The starting design is a nanobody that sits against a loop of its target, a bacterial WbqC family protein.

Target: MKRIACHQPNFFPHLGFFRKLLMADVFVILDDVQFSRRSYTQRTLIKIQHTGKWLTVPVIKKGKYYQKIADVRIDNTRHWKKDHLMTFYYHYRAADYFDEIYPLLKDVYSEDFEFLMDFNMKGIRMIMSYLGIDKEFILSSELGIDKKGSEKILGIVKSLGGSVYVSGRGGSAYLVEEDFEREGIRIEFYPYPEPYPQLGFGFIKGLSIVDALFNIGMDTRRLIEP

Starting nanobody: QVKLEESGGGLVQAGGSLRLSCAASGRWDIIDQVGWFRQTPGKERELVAAIYLSSGRTHYADSVKGRFTISRDNAKSTVYLQMNSLKPEDTAVYYCAAARWVEELTYWGPGTQVTVSS

Numbering runs sequentially along each chain, with no antibody scheme. The nanobody's CDR loops and framework residues Phe37 and Leu47 gather around the target's Phe201 and its neighbors, while CDR2 also reaches target Asp96. All structures and binding effects here are predictions, not measurements. Substitutions are always in the nanobody, and each design is compared with the parent sequence, the best so far.

Problem: Is Gln33 to Tyr with Ala99 to Glu harmful or helpful?

Solution: Very harmful, the prediction suggests. In the parent, Gln33 in CDR1 hydrogen-bonds to the backbone of target Gly200 and Gly202 and, like Ala99 in CDR3, rests against Phe201. The variant has no reliable pose. Bulk or charge may be unwelcome beside that ring.

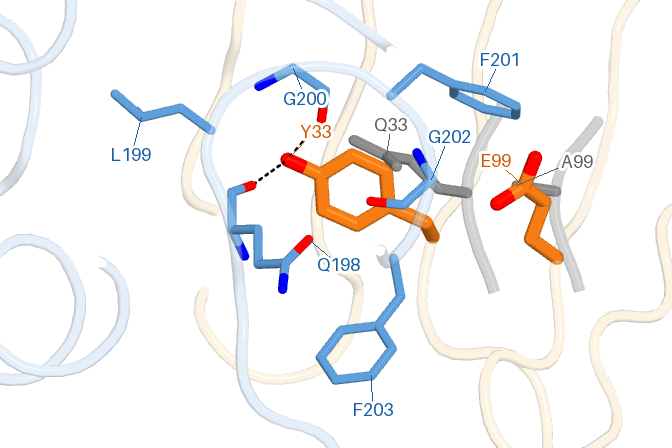
Gln33 to Tyr and Ala99 to Glu near target Gly200, Phe201 and Gly202, with old side chains gray, new ones orange and target residues blue. In every panel, a dashed line is a polar contact in that particular model; some don't hold up in repeat predictions, and the text doesn't count them.

Problem: Does binding survive Gly35 to Phe and Thr106 to Ser intact?

Solution: No, predicted binding weakens sharply. Gly35 in CDR1 grazes target Phe201, and Thr106 in CDR3 leans on it. No dependable pose emerges, perhaps because the added ring crowds the site or serine lacks threonine's methyl group.

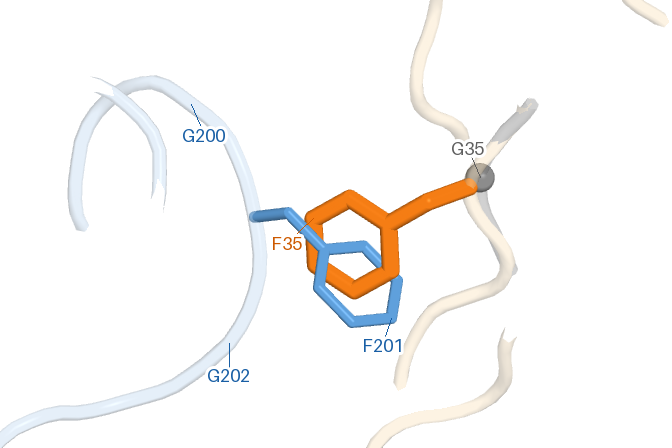
Gly35 to Phe, overlaid on the parent's pose, near target Gly200, Phe201 and Gly202.

Problem: How does the variant with Gln33 to Tyr and Val34 to Asp bind compared with the parent?

Solution: Far more weakly, by prediction, and its placement is uncertain. Tyrosine replaces the amide that bonds to the target backbone, while aspartate puts charge at a hydrophobic CDR1 position just brushing target Phe201. Either could be responsible.

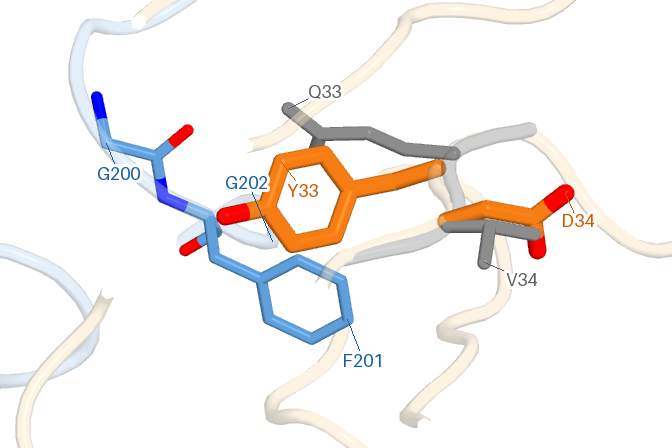
Gln33 to Tyr and Val34 to Asp, overlaid on the parent's pose, near target Gly200, Phe201 and Gly202.

Problem: Will the target be bound less tightly after Trp101 to Leu and Val102 to Arg?

Solution: No, it is predicted to be bound more tightly, and this becomes the parent sequence. In CDR3, Leu101 keeps tryptophan's contacts with target Pro195, Gly202 and Phe203 but gives up Pro197. Arg102 forms a salt bridge with target Glu194, where valine had no lasting contact. The charge pair may help, though its share is not isolated.

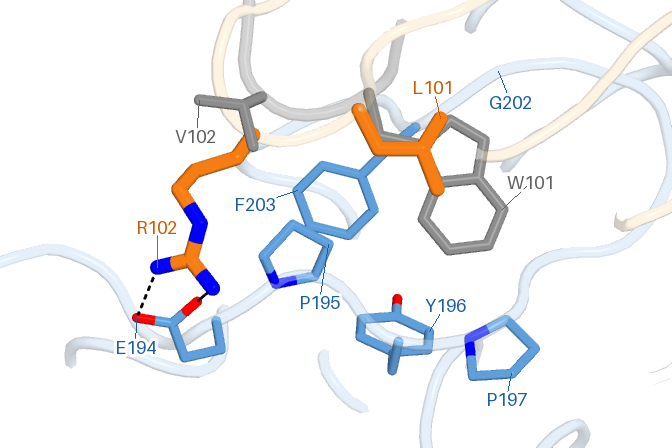
Trp101 to Leu and Val102 to Arg near target Glu194, Pro195, Pro197 and Phe203.

Problem: Which binds more tightly, the parent or the variant with Val34 to Tyr and Ala98 to Asn?

Solution: Neither; their predicted binding looks equivalent, and the parent stays. Val34 and CDR3's Ala98 only skim target Phe201, and their replacements make no consistent target contact. The pose changes, so this says little about what fits the original arrangement.

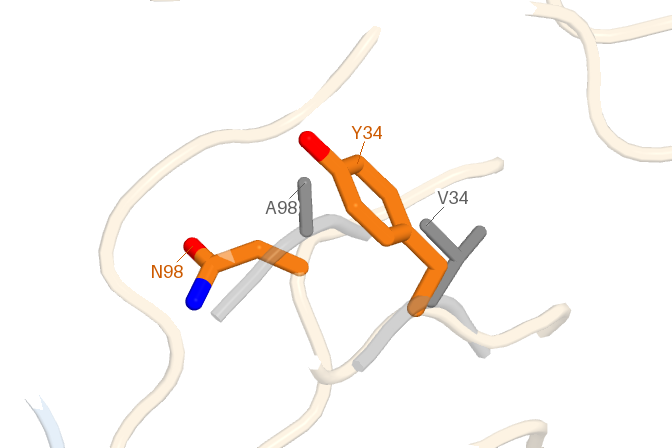
Val34 to Tyr and Ala98 to Asn, with the parent overlaid on the new pose and no target residue close enough to draw.

Problem: Is Arg102 to Asn with Glu104 to Trp an improvement or a regression?

Solution: A large predicted regression. Asn102 loses the salt bridge to target Glu194 and only grazes that residue and Pro195. Trp104 in CDR3 lies against target Phe203 and Lys205 but loses glutamate's salt bridge to the lysine. The added aromatic surface apparently does not compensate.

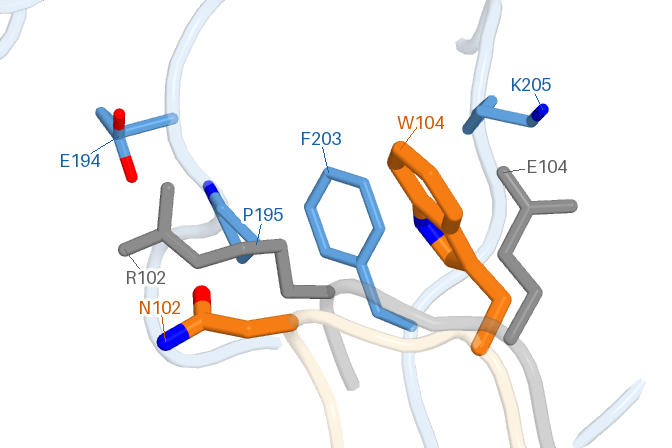
Arg102 to Asn and Glu104 to Trp near target Glu194, Pro195, Phe203 and Lys205.

Problem: Is Ala97 to Ser with Arg102 to Tyr harmful or helpful?

Solution: Harmful, in the model. Ser97 in CDR3 still meets target Phe201, but Thr106 no longer does. Tyr102 trades the Glu194 salt bridge for contact with target Pro195. A polar hydroxyl may suit the Phe201 site less well than alanine's methyl.

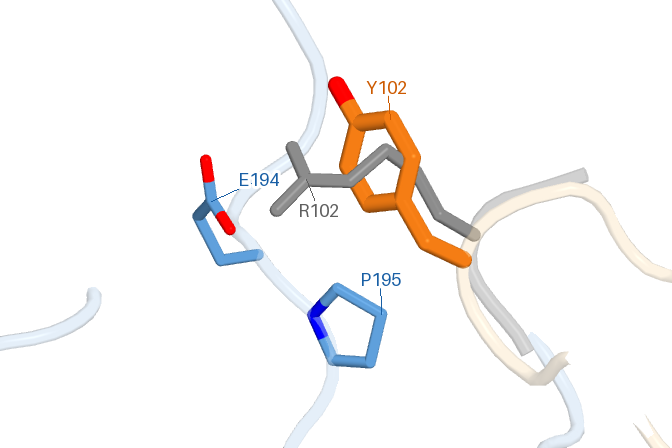
Arg102 to Tyr near target Glu194 and Pro195.

Problem: Does binding survive Ala97 to Leu and Leu101 to Val intact?

Solution: No, it is predicted to weaken. Leu97 still touches target Phe201, while the shorter Val101 keeps Pro195 and Phe203 but loses Gly202. Position 101 may need more reach, or position 97 less bulk.

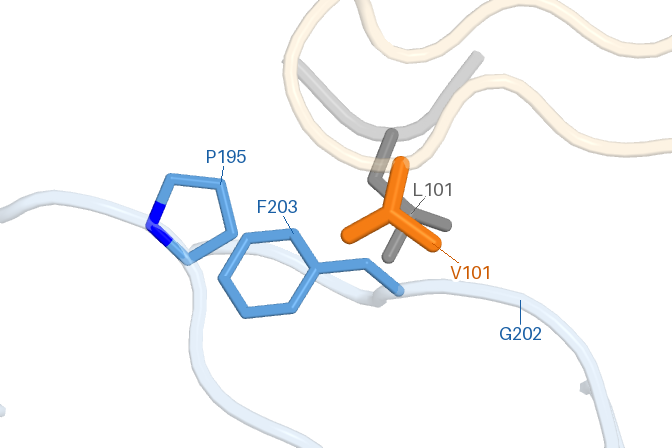
Leu101 to Val near target Pro195, Gly202 and Phe203.

Problem: How does the variant with His59 to Phe and Arg102 to Ile bind compared with the parent?

Solution: About equally well in the prediction, so the parent stays. Phe59 in CDR2 still covers target Gly200 but lacks histidine's hydrogen bond to its backbone. Ile102 swaps the Glu194 salt bridge for nonpolar contact with target Pro195. Neither polar interaction seems indispensable.

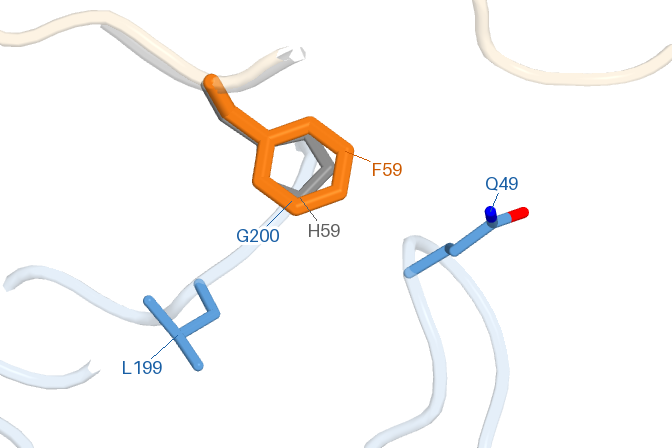
His59 to Phe near target Gln49, Leu199 and Gly200.

Problem: Will the target be bound less tightly after Gln33 to Ile and Ala99 to Gly?

Solution: Yes, much less tightly by prediction, with no trustworthy pose. Isoleucine's side chain cannot hydrogen-bond to target Gly200 and Gly202, and glycine removes a methyl group that rested on Phe201. Both losses could matter.

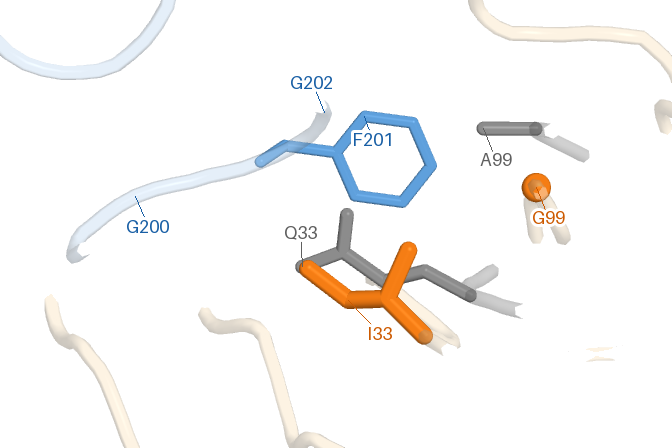
Gln33 to Ile and Ala99 to Gly near target Gly200, Phe201 and Gly202.

Problem: Which binds more tightly, the parent or the variant with Gln33 to Val and Thr106 to Tyr?

Solution: The parent, by a wide predicted margin. The variant cannot be placed with confidence. Valine lacks the amide that engages the target backbone, and tyrosine may be too large for threonine's place beside target Phe201.

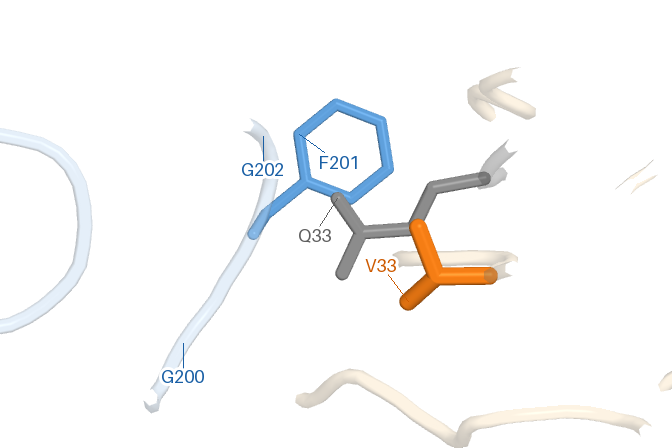
Gln33 to Val near target Gly200, Phe201 and Gly202.

Problem: Is Leu101 to Phe with Glu104 to Ile an improvement or a regression?

Solution: A predicted improvement, and both substitutions enter the parent sequence. Phe101 meets the same target residues as leucine, Pro195, Gly202 and Phe203, and its flat ring may fit them more snugly. Ile104 gives up the salt bridge but stays against target Lys205, whose long hydrocarbon stem can suit a nonpolar partner.

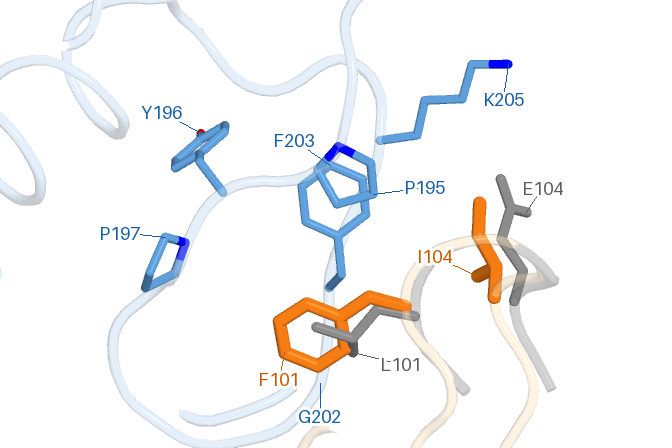
Leu101 to Phe and Glu104 to Ile near target Pro195, Gly202, Phe203 and Lys205.

Problem: Is Gln33 to Asn with Arg100 to Asn harmful or helpful?

Solution: Helpful, the model suggests, and this becomes the parent sequence. Asn33 keeps the hydrogen bonds to target Gly200 and Gly202 and the contact with Phe201, using a shorter, less flexible side chain. Position 100 in CDR3 has no stable target contact before or after. Elsewhere, the nanobody's Arg57 gains a hydrogen bond to the backbone of target Ala94, and Arg102 loses its salt bridge. These shifts do not clearly explain the gain.

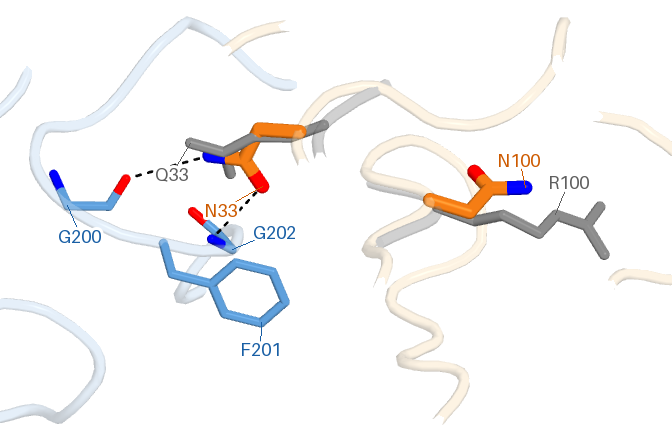
Gln33 to Asn and Arg100 to Asn near target Gly200, Phe201 and Gly202.

Problem: Does binding survive Asn33 to Phe and Val34 to Asp intact?

Solution: No, predicted binding falls steeply and the pose becomes unreliable. Phenylalanine cannot reproduce the amide's bonds to target Gly200 and Gly202. Asp34 may also disturb CDR1, as valine here usually supports the nanobody's fold.

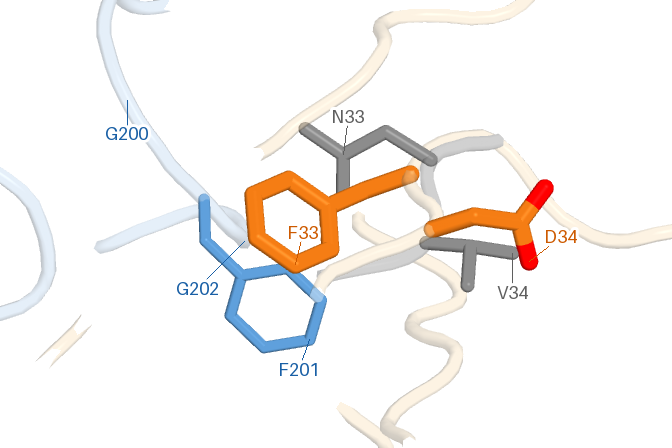
Asn33 to Phe and Val34 to Asp, overlaid on the parent's pose, near target Gly200, Phe201 and Gly202.

Problem: How does the variant with Arg57 to Ile and Ala98 to Tyr bind compared with the parent?

Solution: Much more weakly, by prediction. Ile57 in CDR2 loses both the salt bridge to target Asp96 and the hydrogen bond to Ala94. Tyr98, like alanine, only brushes target Phe201. Arg102 regains its bridge to target Glu194, apparently without making up the loss.

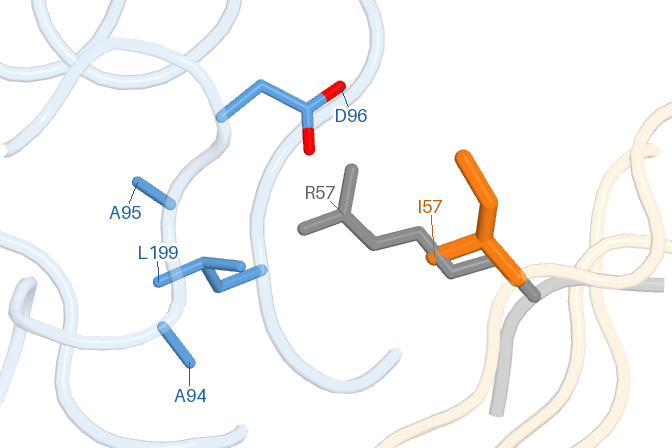
Arg57 to Ile near target Ala94, Ala95 and Asp96.

Problem: Will the target be bound less tightly after Gly35 to Glu and Tyr52 to Trp?

Solution: Yes, far less tightly in the model, which finds no convincing pose. Glutamate adds size and charge near target Phe201. Tryptophan lacks the hydroxyl of CDR2's Tyr52, which lies on target Pro197 and hydrogen-bonds to the Gln198 backbone. Either change could upset the fit.

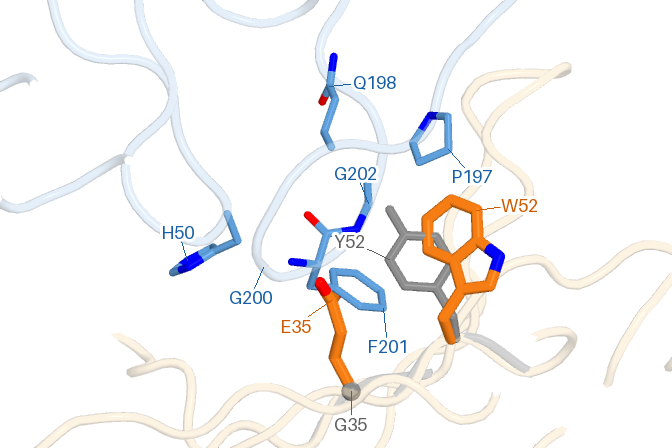
Gly35 to Glu and Tyr52 to Trp, overlaid on the parent's pose, near target Pro197, Gln198 and Phe201.

Problem: Which binds more tightly, the parent or the variant with Val34 to Leu and Arg57 to Ala?

Solution: The parent is predicted to. Leu34 grazes target Phe201 as valine does, while Ala57 loses hold of target Ala94 and Asp96. Together with the Ile57 variant, this suggests that arginine's reach and charge matter.

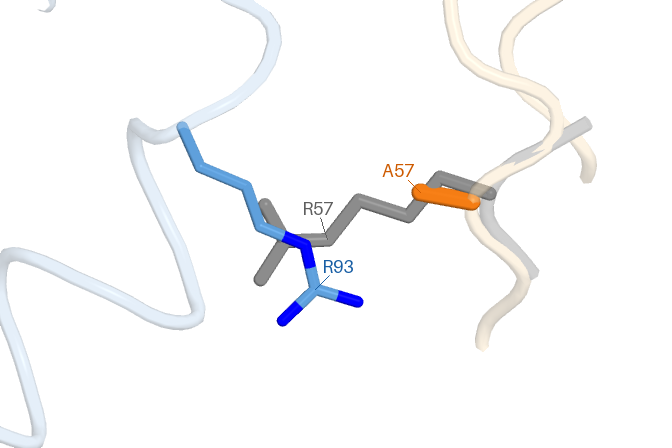
Arg57 to Ala near target Arg93, with the parent overlaid on the new pose.

The best design carries Asn33, Asn100, Phe101, Arg102 and Ile104. Its modelled interface is confident, and its predicted binding is far better than the starting design's.

Final nanobody: QVKLEESGGGLVQAGGSLRLSCAASGRWDIIDNVGWFRQTPGKERELVAAIYLSSGRTHYADSVKGRFTISRDNAKSTVYLQMNSLKPEDTAVYYCAAANFREILTYWGPGTQVTVSS

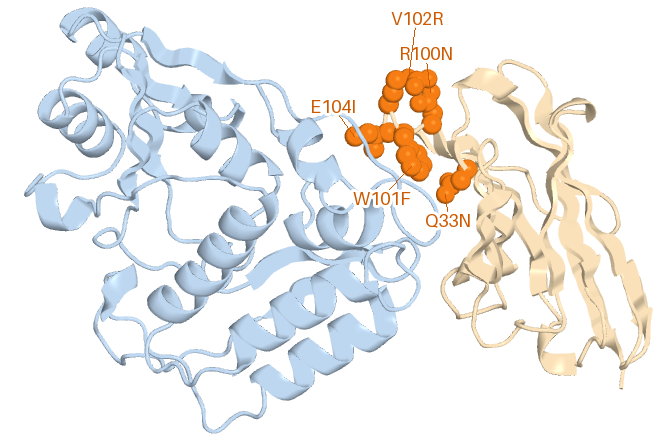
The final complex, with the target pale blue, the nanobody pale orange and side chains that differ from the start as orange spheres.

The predictions favor a close fit around target Phe201, made by the nanobody's Phe37 and Leu47, the small Ala50, Ala97 and Ala99, and Thr106. Position 33 seems to need an amide for the backbone of target Gly200 and Gly202, with asparagine in the best design. They also favor keeping Tyr52 against target Pro197 and Gln198, and Arg57 against Ala94 and Asp96. In CDR3, they favor a sizable hydrophobic residue such as Phe101 on target Pro195 and Phe203, paired with Ile104 along Lys205. Salt bridges to target Glu194 and Lys205 appear optional.

Because substitutions come in pairs, individual blame remains an inference. Still, the predictions argue against aromatic or aliphatic residues at 33, aspartate at 34, bulk or charge at 35, losing Arg57, and altering the small side chains at 97, 99 and 106 that line the Phe201 site.